# A nanobody against GDP-mannose pyrophosphatase

An arginine projects from a helix of the target, with a second arginine one turn away and a patch of leucines alongside. The site belongs to a GDP-mannose pyrophosphatase from unclassified Verrucomicrobiota, and the binder is a 119-residue nanobody.

Target sequence: MKRSDLVHEGEGWETVSSDPQFANAHVEVVTDQVRTPSHSRPREWTVVHRKAAVIIAPMTCEGKIVLIHQERVPIREAIWEMPSGQIDNVLEPDQEQVKAVALRELREEAGYELASDGELITLGDYFSSPGFTDERGYFFLARPVVPCPMFVREESESILDCRPFSIPKIRRMIAENEIRDANTLGMWARLSARDLLSR

Starting nanobody: QVQLAETGGGLVQPGGARTLSCAASESIKSMSLVGWYRQAPGKPRELVAEIIGPTDITYGDSLKGRFTISRDNAANTVNLQMNNLAPEDTALYYCNAFVFRGNTANNYWGQGTQVTVSS

The predicted pose of the binder on its target:
């Protein structure tokens, strides 16, 4: 099923036509003619459809947040990020399924798991770049987390390092332009606004 | 407080098969992430298989094709069918579940069931 088939039209929004441009397992590009609440004549817009993502802030019992150092092909760099992953194999996930995906991605991306009696707290969602893509991220705070005793996967060489950082250290990294990942910056803003960073 | 109880372990011959079963004290439909792990002596615990919802399954490395996880909602169990067993599959097998209550999740483990594949 194409992701473009799952578009929800809000009041005053109408897709008049949708012209496929490209598709693979990760993206679908269409050029749409769309009526909007403010524009009754259709507007042309090239849209990149992406799977939704979960973004996890994994907090240790000491109040540190686990980051991963991940190679990102499109920018030809490795950058520090909070763990994240795409929501696969679920066309219309309910809230409980999204939470379960977050726990799996925490383990697979960071090698950490939620501690016994730990909490996974939903912090809402955000759009990564709504000027051209419908990619949505779901934010979670996981606390406390502990290292997974066994971290066996053949997969990705893209994760170069994984370490907990203190909240003051992360704040400095953000201030000094050492953290440049939008998911991570957005999560930080949400945590800060909710008074969930450190004390 | 969720209780998980594993059954079906025991001694098996190389090339043999086994089905492990995990019974839960609450409905497994309410458990959004359930699965099986194993731990051989002196080694860390590792993922064998897990299920999110009805169809989202992840297997541990090199176990896909030999091992199959399934939910049985009527029996309220999570089952692991293991085929073509080898001595390296000898381990204590644990059931694991995450139970969501509102915006929080709790992580539960069973006591484990031993599978021993003769050499």
């Amino acid at each position: 099923m194409k992701r473009s088939d799952l578009v929800h039209e809000g009041e005053g929004w109408e897709t008049v036509s949708s012209d496929p441009q490209f598709a693979n397992a990760h993206v679908e590009v269409v050029t749409d003619q769309v009526r909007t609440p403010s524009h009754s004549r259709p507007r042309e817009w090239t849209v990149v459809h992406r799977k939704a993502a979960v973004i996890i802030a994994p907090m240790t019992c000491e109040g540190k947040i686990v980051l991963i150092h991940q190679e990102r092909v499109p920018i030809r760099e490795a950058i520090w990020e909070m763990p994240s992953g795409q929501i696969d194999n679920v066309l219309e996930p309910d809230q409980e399924q999204v939470k379960a995906v977050a726990l799996r991605e925490l383990r697979e991306e960071a090698g950490y798991e939620l501690a016994s009696d730990g909490e996974l707290i939903t912090l809402g969602d955000y759009f990564s770049s709504p000027g051209f893509t419908d990619e949505r991220g779901y934010f979670f705070l996981a606390r406390p987390v502990v290292p997974c005793p066994m971290f066996v996967r053949e997969e990705s060489e893209s994760i170069l390092d994984c370490r907990p950082f203190s909240i003051p250290k992360i704040r400095r990294m953000i201030a000094e332009n050492e953290i440049r990942d939008a998911n991570t910056l957005g999560m930080w803003a949400r945590l800060s606004a909710r008074d969930l960073l450190s004390r | 407080q969720v209780q998980l109880a594993e059954t079906g372990g025991g001694l098996v011959q190389p090339g043999g098969a086994r089905t492990l079963s995990c019974a839960a004290s609450e409905s497994i439909k309410s458990m959004s992430l359930v699965g099986w792990y194993r731990q051989a002596p002196g080694k860390p615990r590792e993922l064998v298989a897990e299920i999110i919802g009805p169809t989202d399954i992840t297997y541990g490395d090199s176990l896909k094709g030999r091992f199959t996880i399934s939910r049985d909602n009527a029996a309220n169990t999570v089952n692991l069918q293991m085929n073509n067993l080898a001595p390296e599959d000898t381990a204590l097998y644990y059931c694991n579940a995450f139970v969501f209550r509102g915006n929080t999740a709790n992580n539960y483990w069973g006591q484990g069931t031993q599978v021993t594949v003769s050499s």

All structures and effects described here are computed predictions of the interface, not measurements. Numbering runs sequentially along each chain rather than following an antibody scheme.

## 1. G53Y

Binder G53, in CDR2, only grazes target Q97. Tyrosine here is predicted to diminish binding. The variant has no reliable pose, perhaps because the loop needs glycine's small size or flexibility.

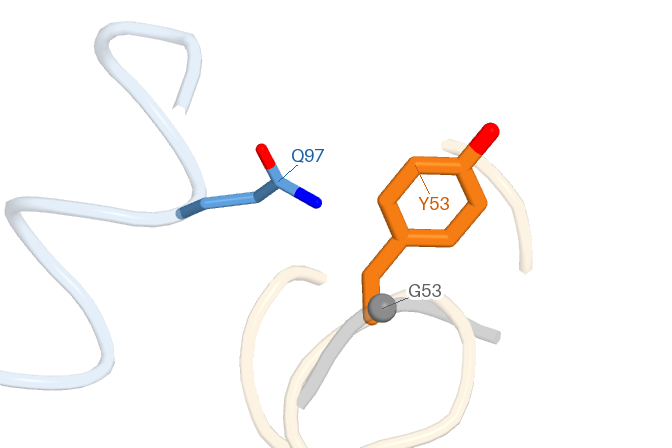
G53Y near target Q97, with the old side chain gray, the new one orange and target residues blue. Here and below, any dashes link polar atoms that lie close in one sampled model; some don't hold up in repeat predictions, and the text doesn't count them.

## 2. A105N

In CDR3, binder A105 lightly brushes target L114, G118, E119 and L120. Asparagine diminishes predicted binding and leaves the placement uncertain. A larger, polar group may fit poorly beside these leucines.

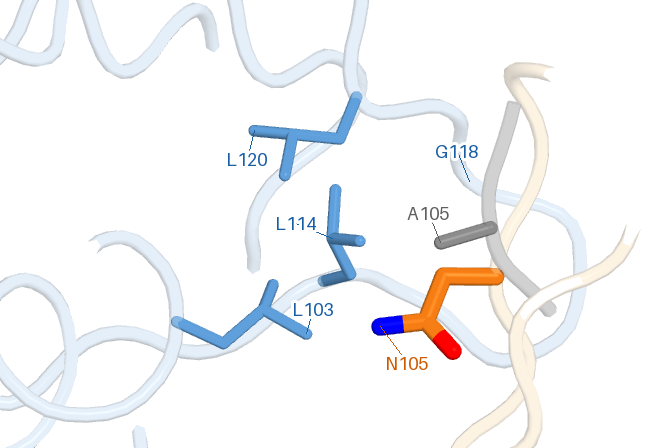
A105N with target L103, L114, G118 and L120.

## 3. E50I

Binder E50, in CDR2, forms a salt bridge with target R107. The mutation is expected to diminish binding. No dependable pose emerges, plausibly because isoleucine offers the arginine no opposite charge.

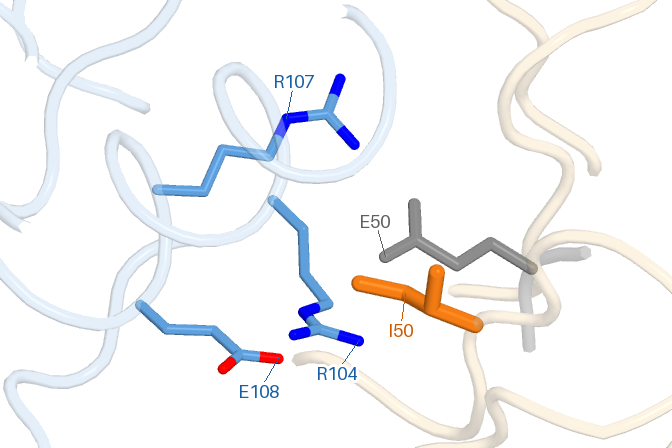
E50I with target R104, R107 and E108.

## 4. D56T

Another CDR2 acid, binder D56, pairs with target R104. With threonine, modelled binding diminishes and the pose is unresolved. A neutral hydroxyl is probably a poor substitute for the carboxylate.

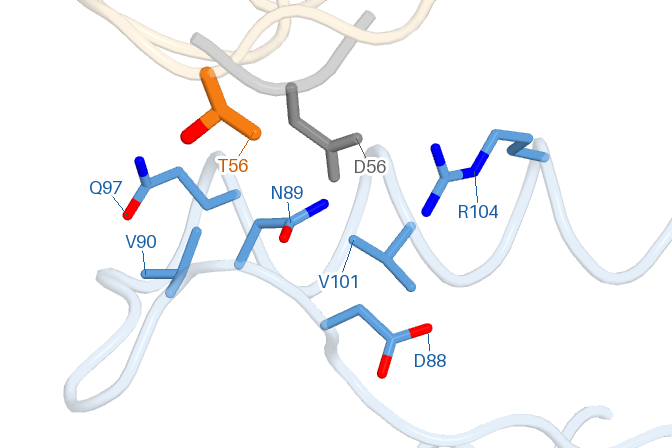
D56T with target D88, N89, V90, Q97, V101 and R104.

## 5. E50R+N106F

Binder E50 bridges to target R107, while binder N106, in CDR3, skims target G118. Together the mutations are predicted to diminish binding, so the starting design stays. Neither new residue is placed reliably. Repulsion between arginines is plausible, but its effect cannot be separated from the phenylalanine's.

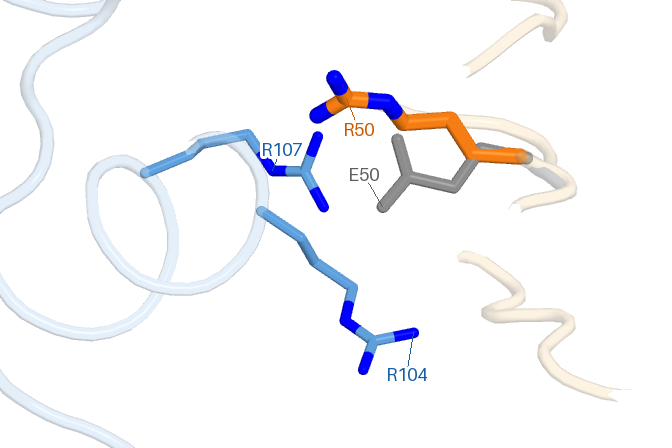
E50R, overlaid on the earlier design's pose, with target R104 and R107.

## 6. F100L

Binder F100, in CDR3, lies against target E96, K99, A100 and L103. Leucine is predicted to boost binding greatly, making this the best design so far.

L100 keeps target K99 and L103, and the pose shifts. Binder L33 now meets target R104, binder N96 hydrogen-bonds to target R107, and binder D61 approaches the like-charged target E154. Binder P44 and E46 leave target M150, and binder E50 loses its salt bridge. The smaller side chain may let the nanobody settle better against the helix overall.

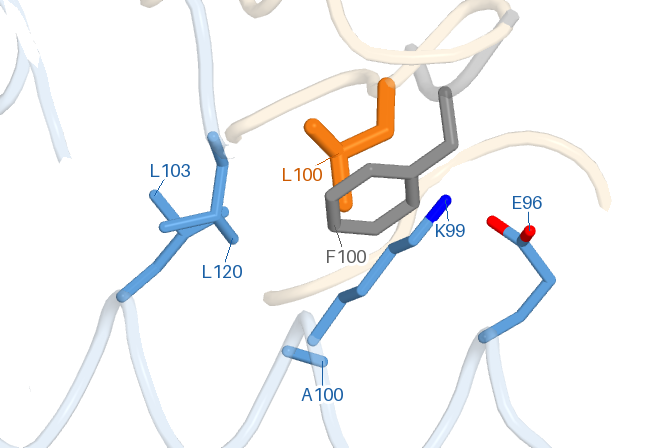
F100L with target E96, K99, A100, L103 and L120.

## 7. D56E

With F100L carried forward, binder D56 pairs with target R104 and sits near the acidic target D88. Glutamate sharply diminishes predicted binding, and no clear pose results. Since the charge is unchanged, the extra length may misalign the carboxylate or push it toward D88.

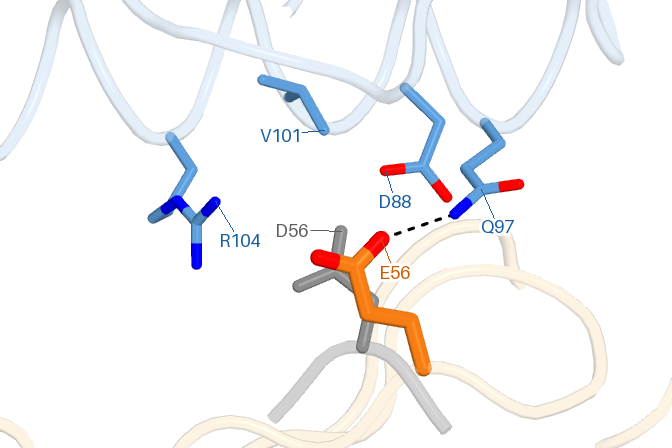
D56E with target D88, Q97, V101 and R104.

## 8. T58W+N107G

Binder T58, in CDR2, has marginal contact with target R104 and E108; binder N107, in CDR3, hydrogen-bonds to target E113. Computed binding is greatly diminished, with no trustworthy pose. Tryptophan may crowd the helix, glycine may loosen CDR3 and forfeit the bond, or both.

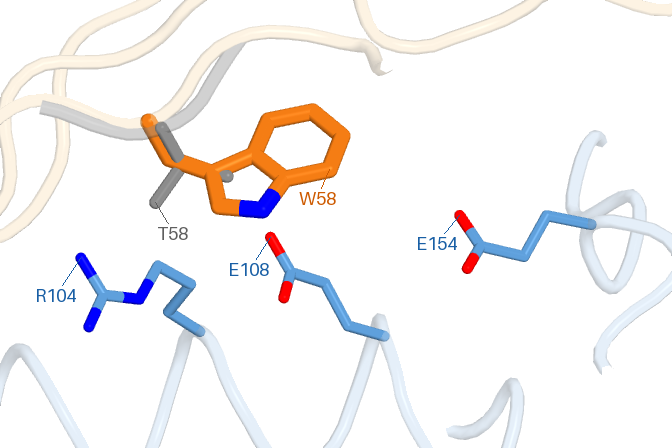
T58W, overlaid on the earlier design's pose, with target R104, E108 and E154.

## 9. D56I

This mutation makes binder D56, the partner of target R104, hydrophobic. It is predicted to diminish binding severely. I56 rests against target V90 and Q97, while binder L33 loses target L103. The new packing apparently cannot replace the salt bridge.

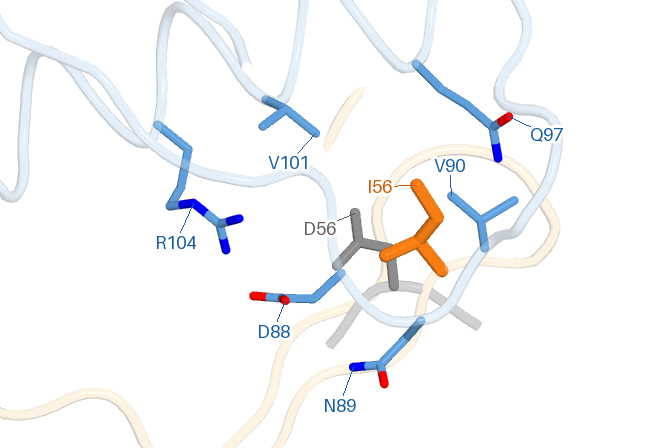
D56I with target D88, N89, V90, Q97, V101 and R104.

## 10. N96V

Binder N96, at the base of CDR3, hydrogen-bonds to target R107. Expected binding diminishes steeply with valine, and the pose becomes uncertain. The missing polar group or valine's branched shape could be responsible.

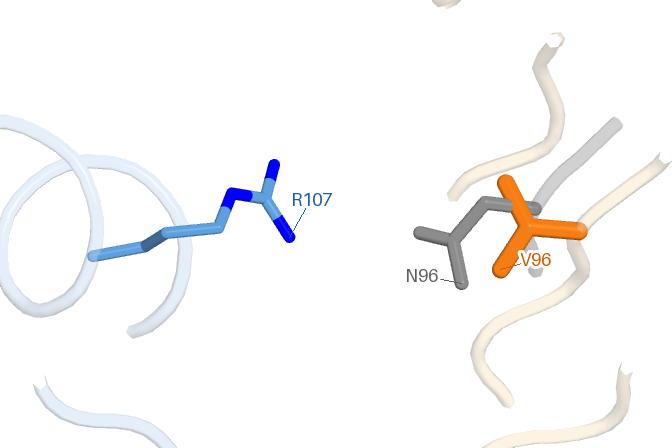
N96V with target R107.

## 11. G102H

Binder G102, in CDR3, just reaches target K99. Histidine is predicted to diminish binding greatly and cannot be placed with confidence. So faint a contact does not explain this; the loop may depend on glycine's backbone freedom.

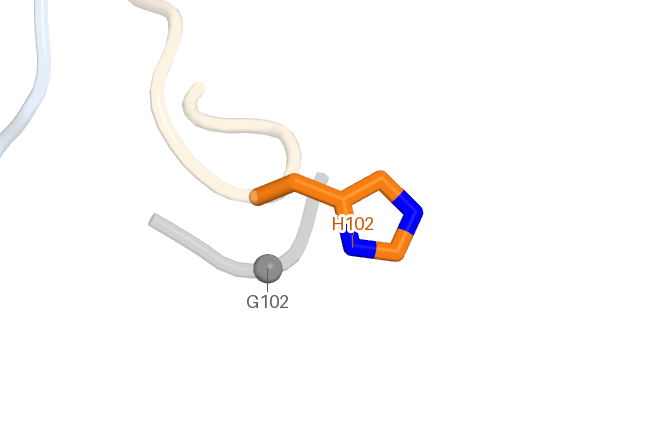
G102H, overlaid on the earlier design's pose, with no target residue close enough to draw.

## 12. D56N

Binder D56, near target D88 and paired with target R104, becomes its neutral amide. Modelled binding diminishes. N56 still hydrogen-bonds to R104, suggesting that shape preserves part of the interaction but charge matters too.

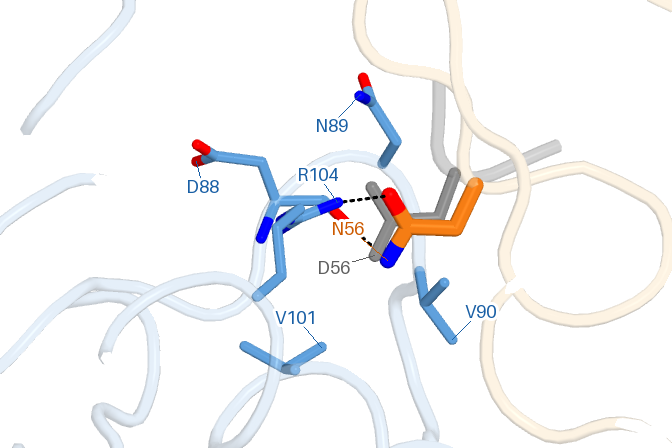
D56N with target D88, N89, V90, V101 and R104.

## 13. F98W

Binder F98, in CDR3, presses against target L103 and R107. Tryptophan boosts predicted binding and joins F100L in the best design so far.

W98 covers target L103 and L114, and binder E50 regains its salt bridge to target R107. Binder L33 loses target L103, and binder N96 loses its bond to R107, so that bond appears dispensable here. The broader ring probably suits the leucine patch better.

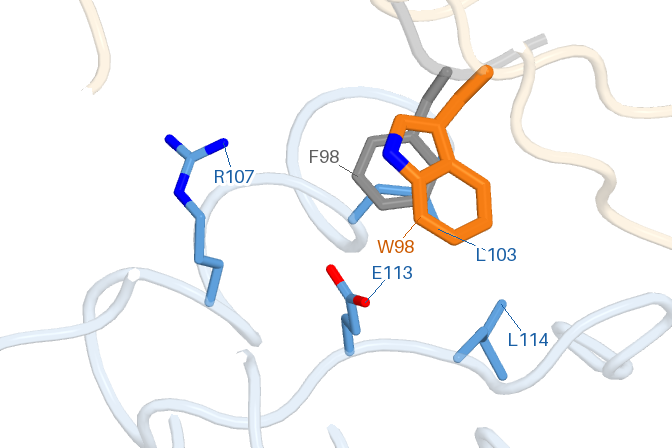
F98W with target L103, R107, E113 and L114.

## 14. T104V+N107Q

In CDR3, binder T104 rests on target D117, while binder N107 now lacks a steady partner. The pair is predicted to boost binding, and both mutations are carried forward.

V104 stays against D117, Q107 hydrogen-bonds to target E113, and binder N106 gains a hydrogen bond to the D117 backbone. Glutamine's longer reach may help, as may valine's influence on the loop, but neither is tested alone.

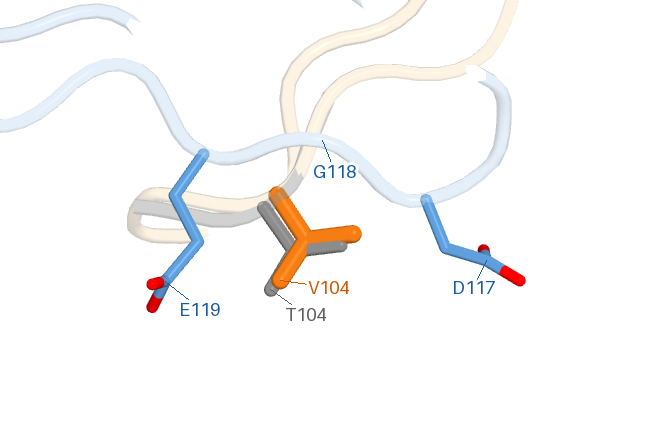
T104V with target D117, G118 and E119.

## 15. A105N

Binder A105 now shares a backbone-to-backbone hydrogen bond with target G118. In this setting, asparagine greatly diminishes computed binding, again without a settled pose. The closely paired backbones probably leave little room for a larger side chain.

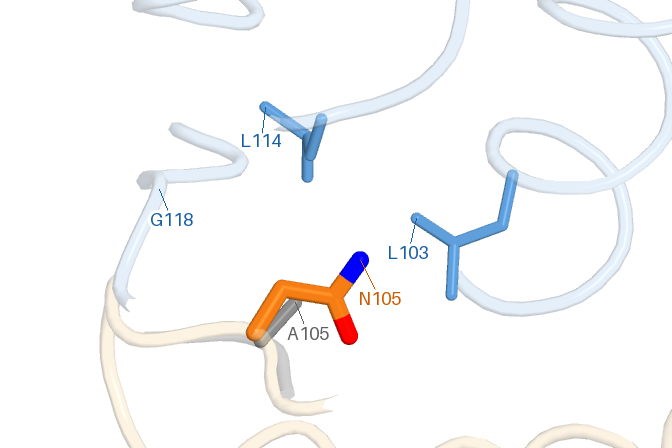
A105N, overlaid on the earlier design's pose, with target L103, L114 and G118.

## 16. D56S

Binder D56 now touches and hydrogen-bonds to target N89, besides bridging to target R104. Serine is expected to diminish binding substantially. S56 makes only glancing contact with target D88, N89 and V90, and likely lacks both the reach and the charge to hold R104.

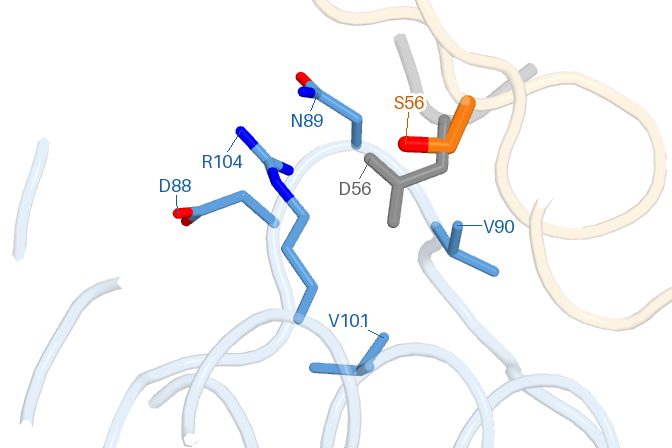
D56S with target D88, N89, V90, V101 and R104.

## 17. L33M

Binder L33, in CDR1, leans on target R104. Methionine leaves predicted binding essentially unchanged, so leucine stays. M33 touches both target L103 and R104, but binder E50 loses its packing against R104, and the changes may cancel.

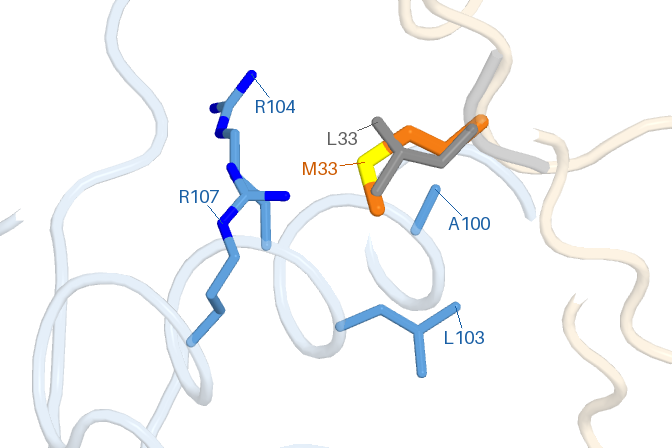
L33M with target A100, L103, R104 and R107.

## The resulting design

The best design overall is F98W+F100L+T104V+N107Q. It has a confidently modelled interface and is predicted to bind far better than the starting nanobody.

Final sequence: QVQLAETGGGLVQPGGARTLSCAASESIKSMSLVGWYRQAPGKPRELVAEIIGPTDITYGDSLKGRFTISRDNAANTVNLQMNNLAPEDTALYYCNAWVLRGNVANQYWGQGTQVTVSS

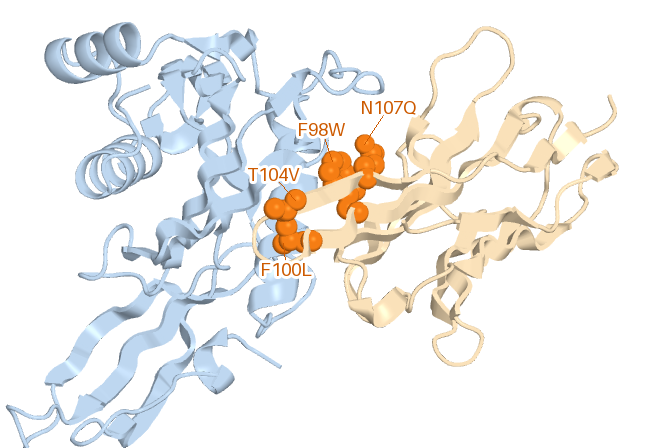
The final complex, with the target pale blue, the binder pale orange and side chains that differ from the start as orange spheres.

## What this target wants

The predictions favor acids facing the target's two arginines: binder D56 for R104 and binder E50 for R107. Aspartate at 56 outperforms every replacement tried, apparently combining suitable length and charge. In the final model, binder L33, I52 and T58 also contact R104, and framework Y37 hydrogen-bonds to R107.

The hydrophobic surface favors side chains sized to each position: tryptophan at binder 98 over target L103 and L114, but leucine rather than phenylalanine at 100, beside target K99 and L120. Further along CDR3, binder N103 and A105 pair with the backbone of target L120 and G118. Binder V104 and Q107 are favored together, meeting target D117 and E113.

The predictions argue against replacing either acid, putting rings in place of binder G53 or G102, or introducing asparagine at 105, valine at 96 or the combination T58W+N107G.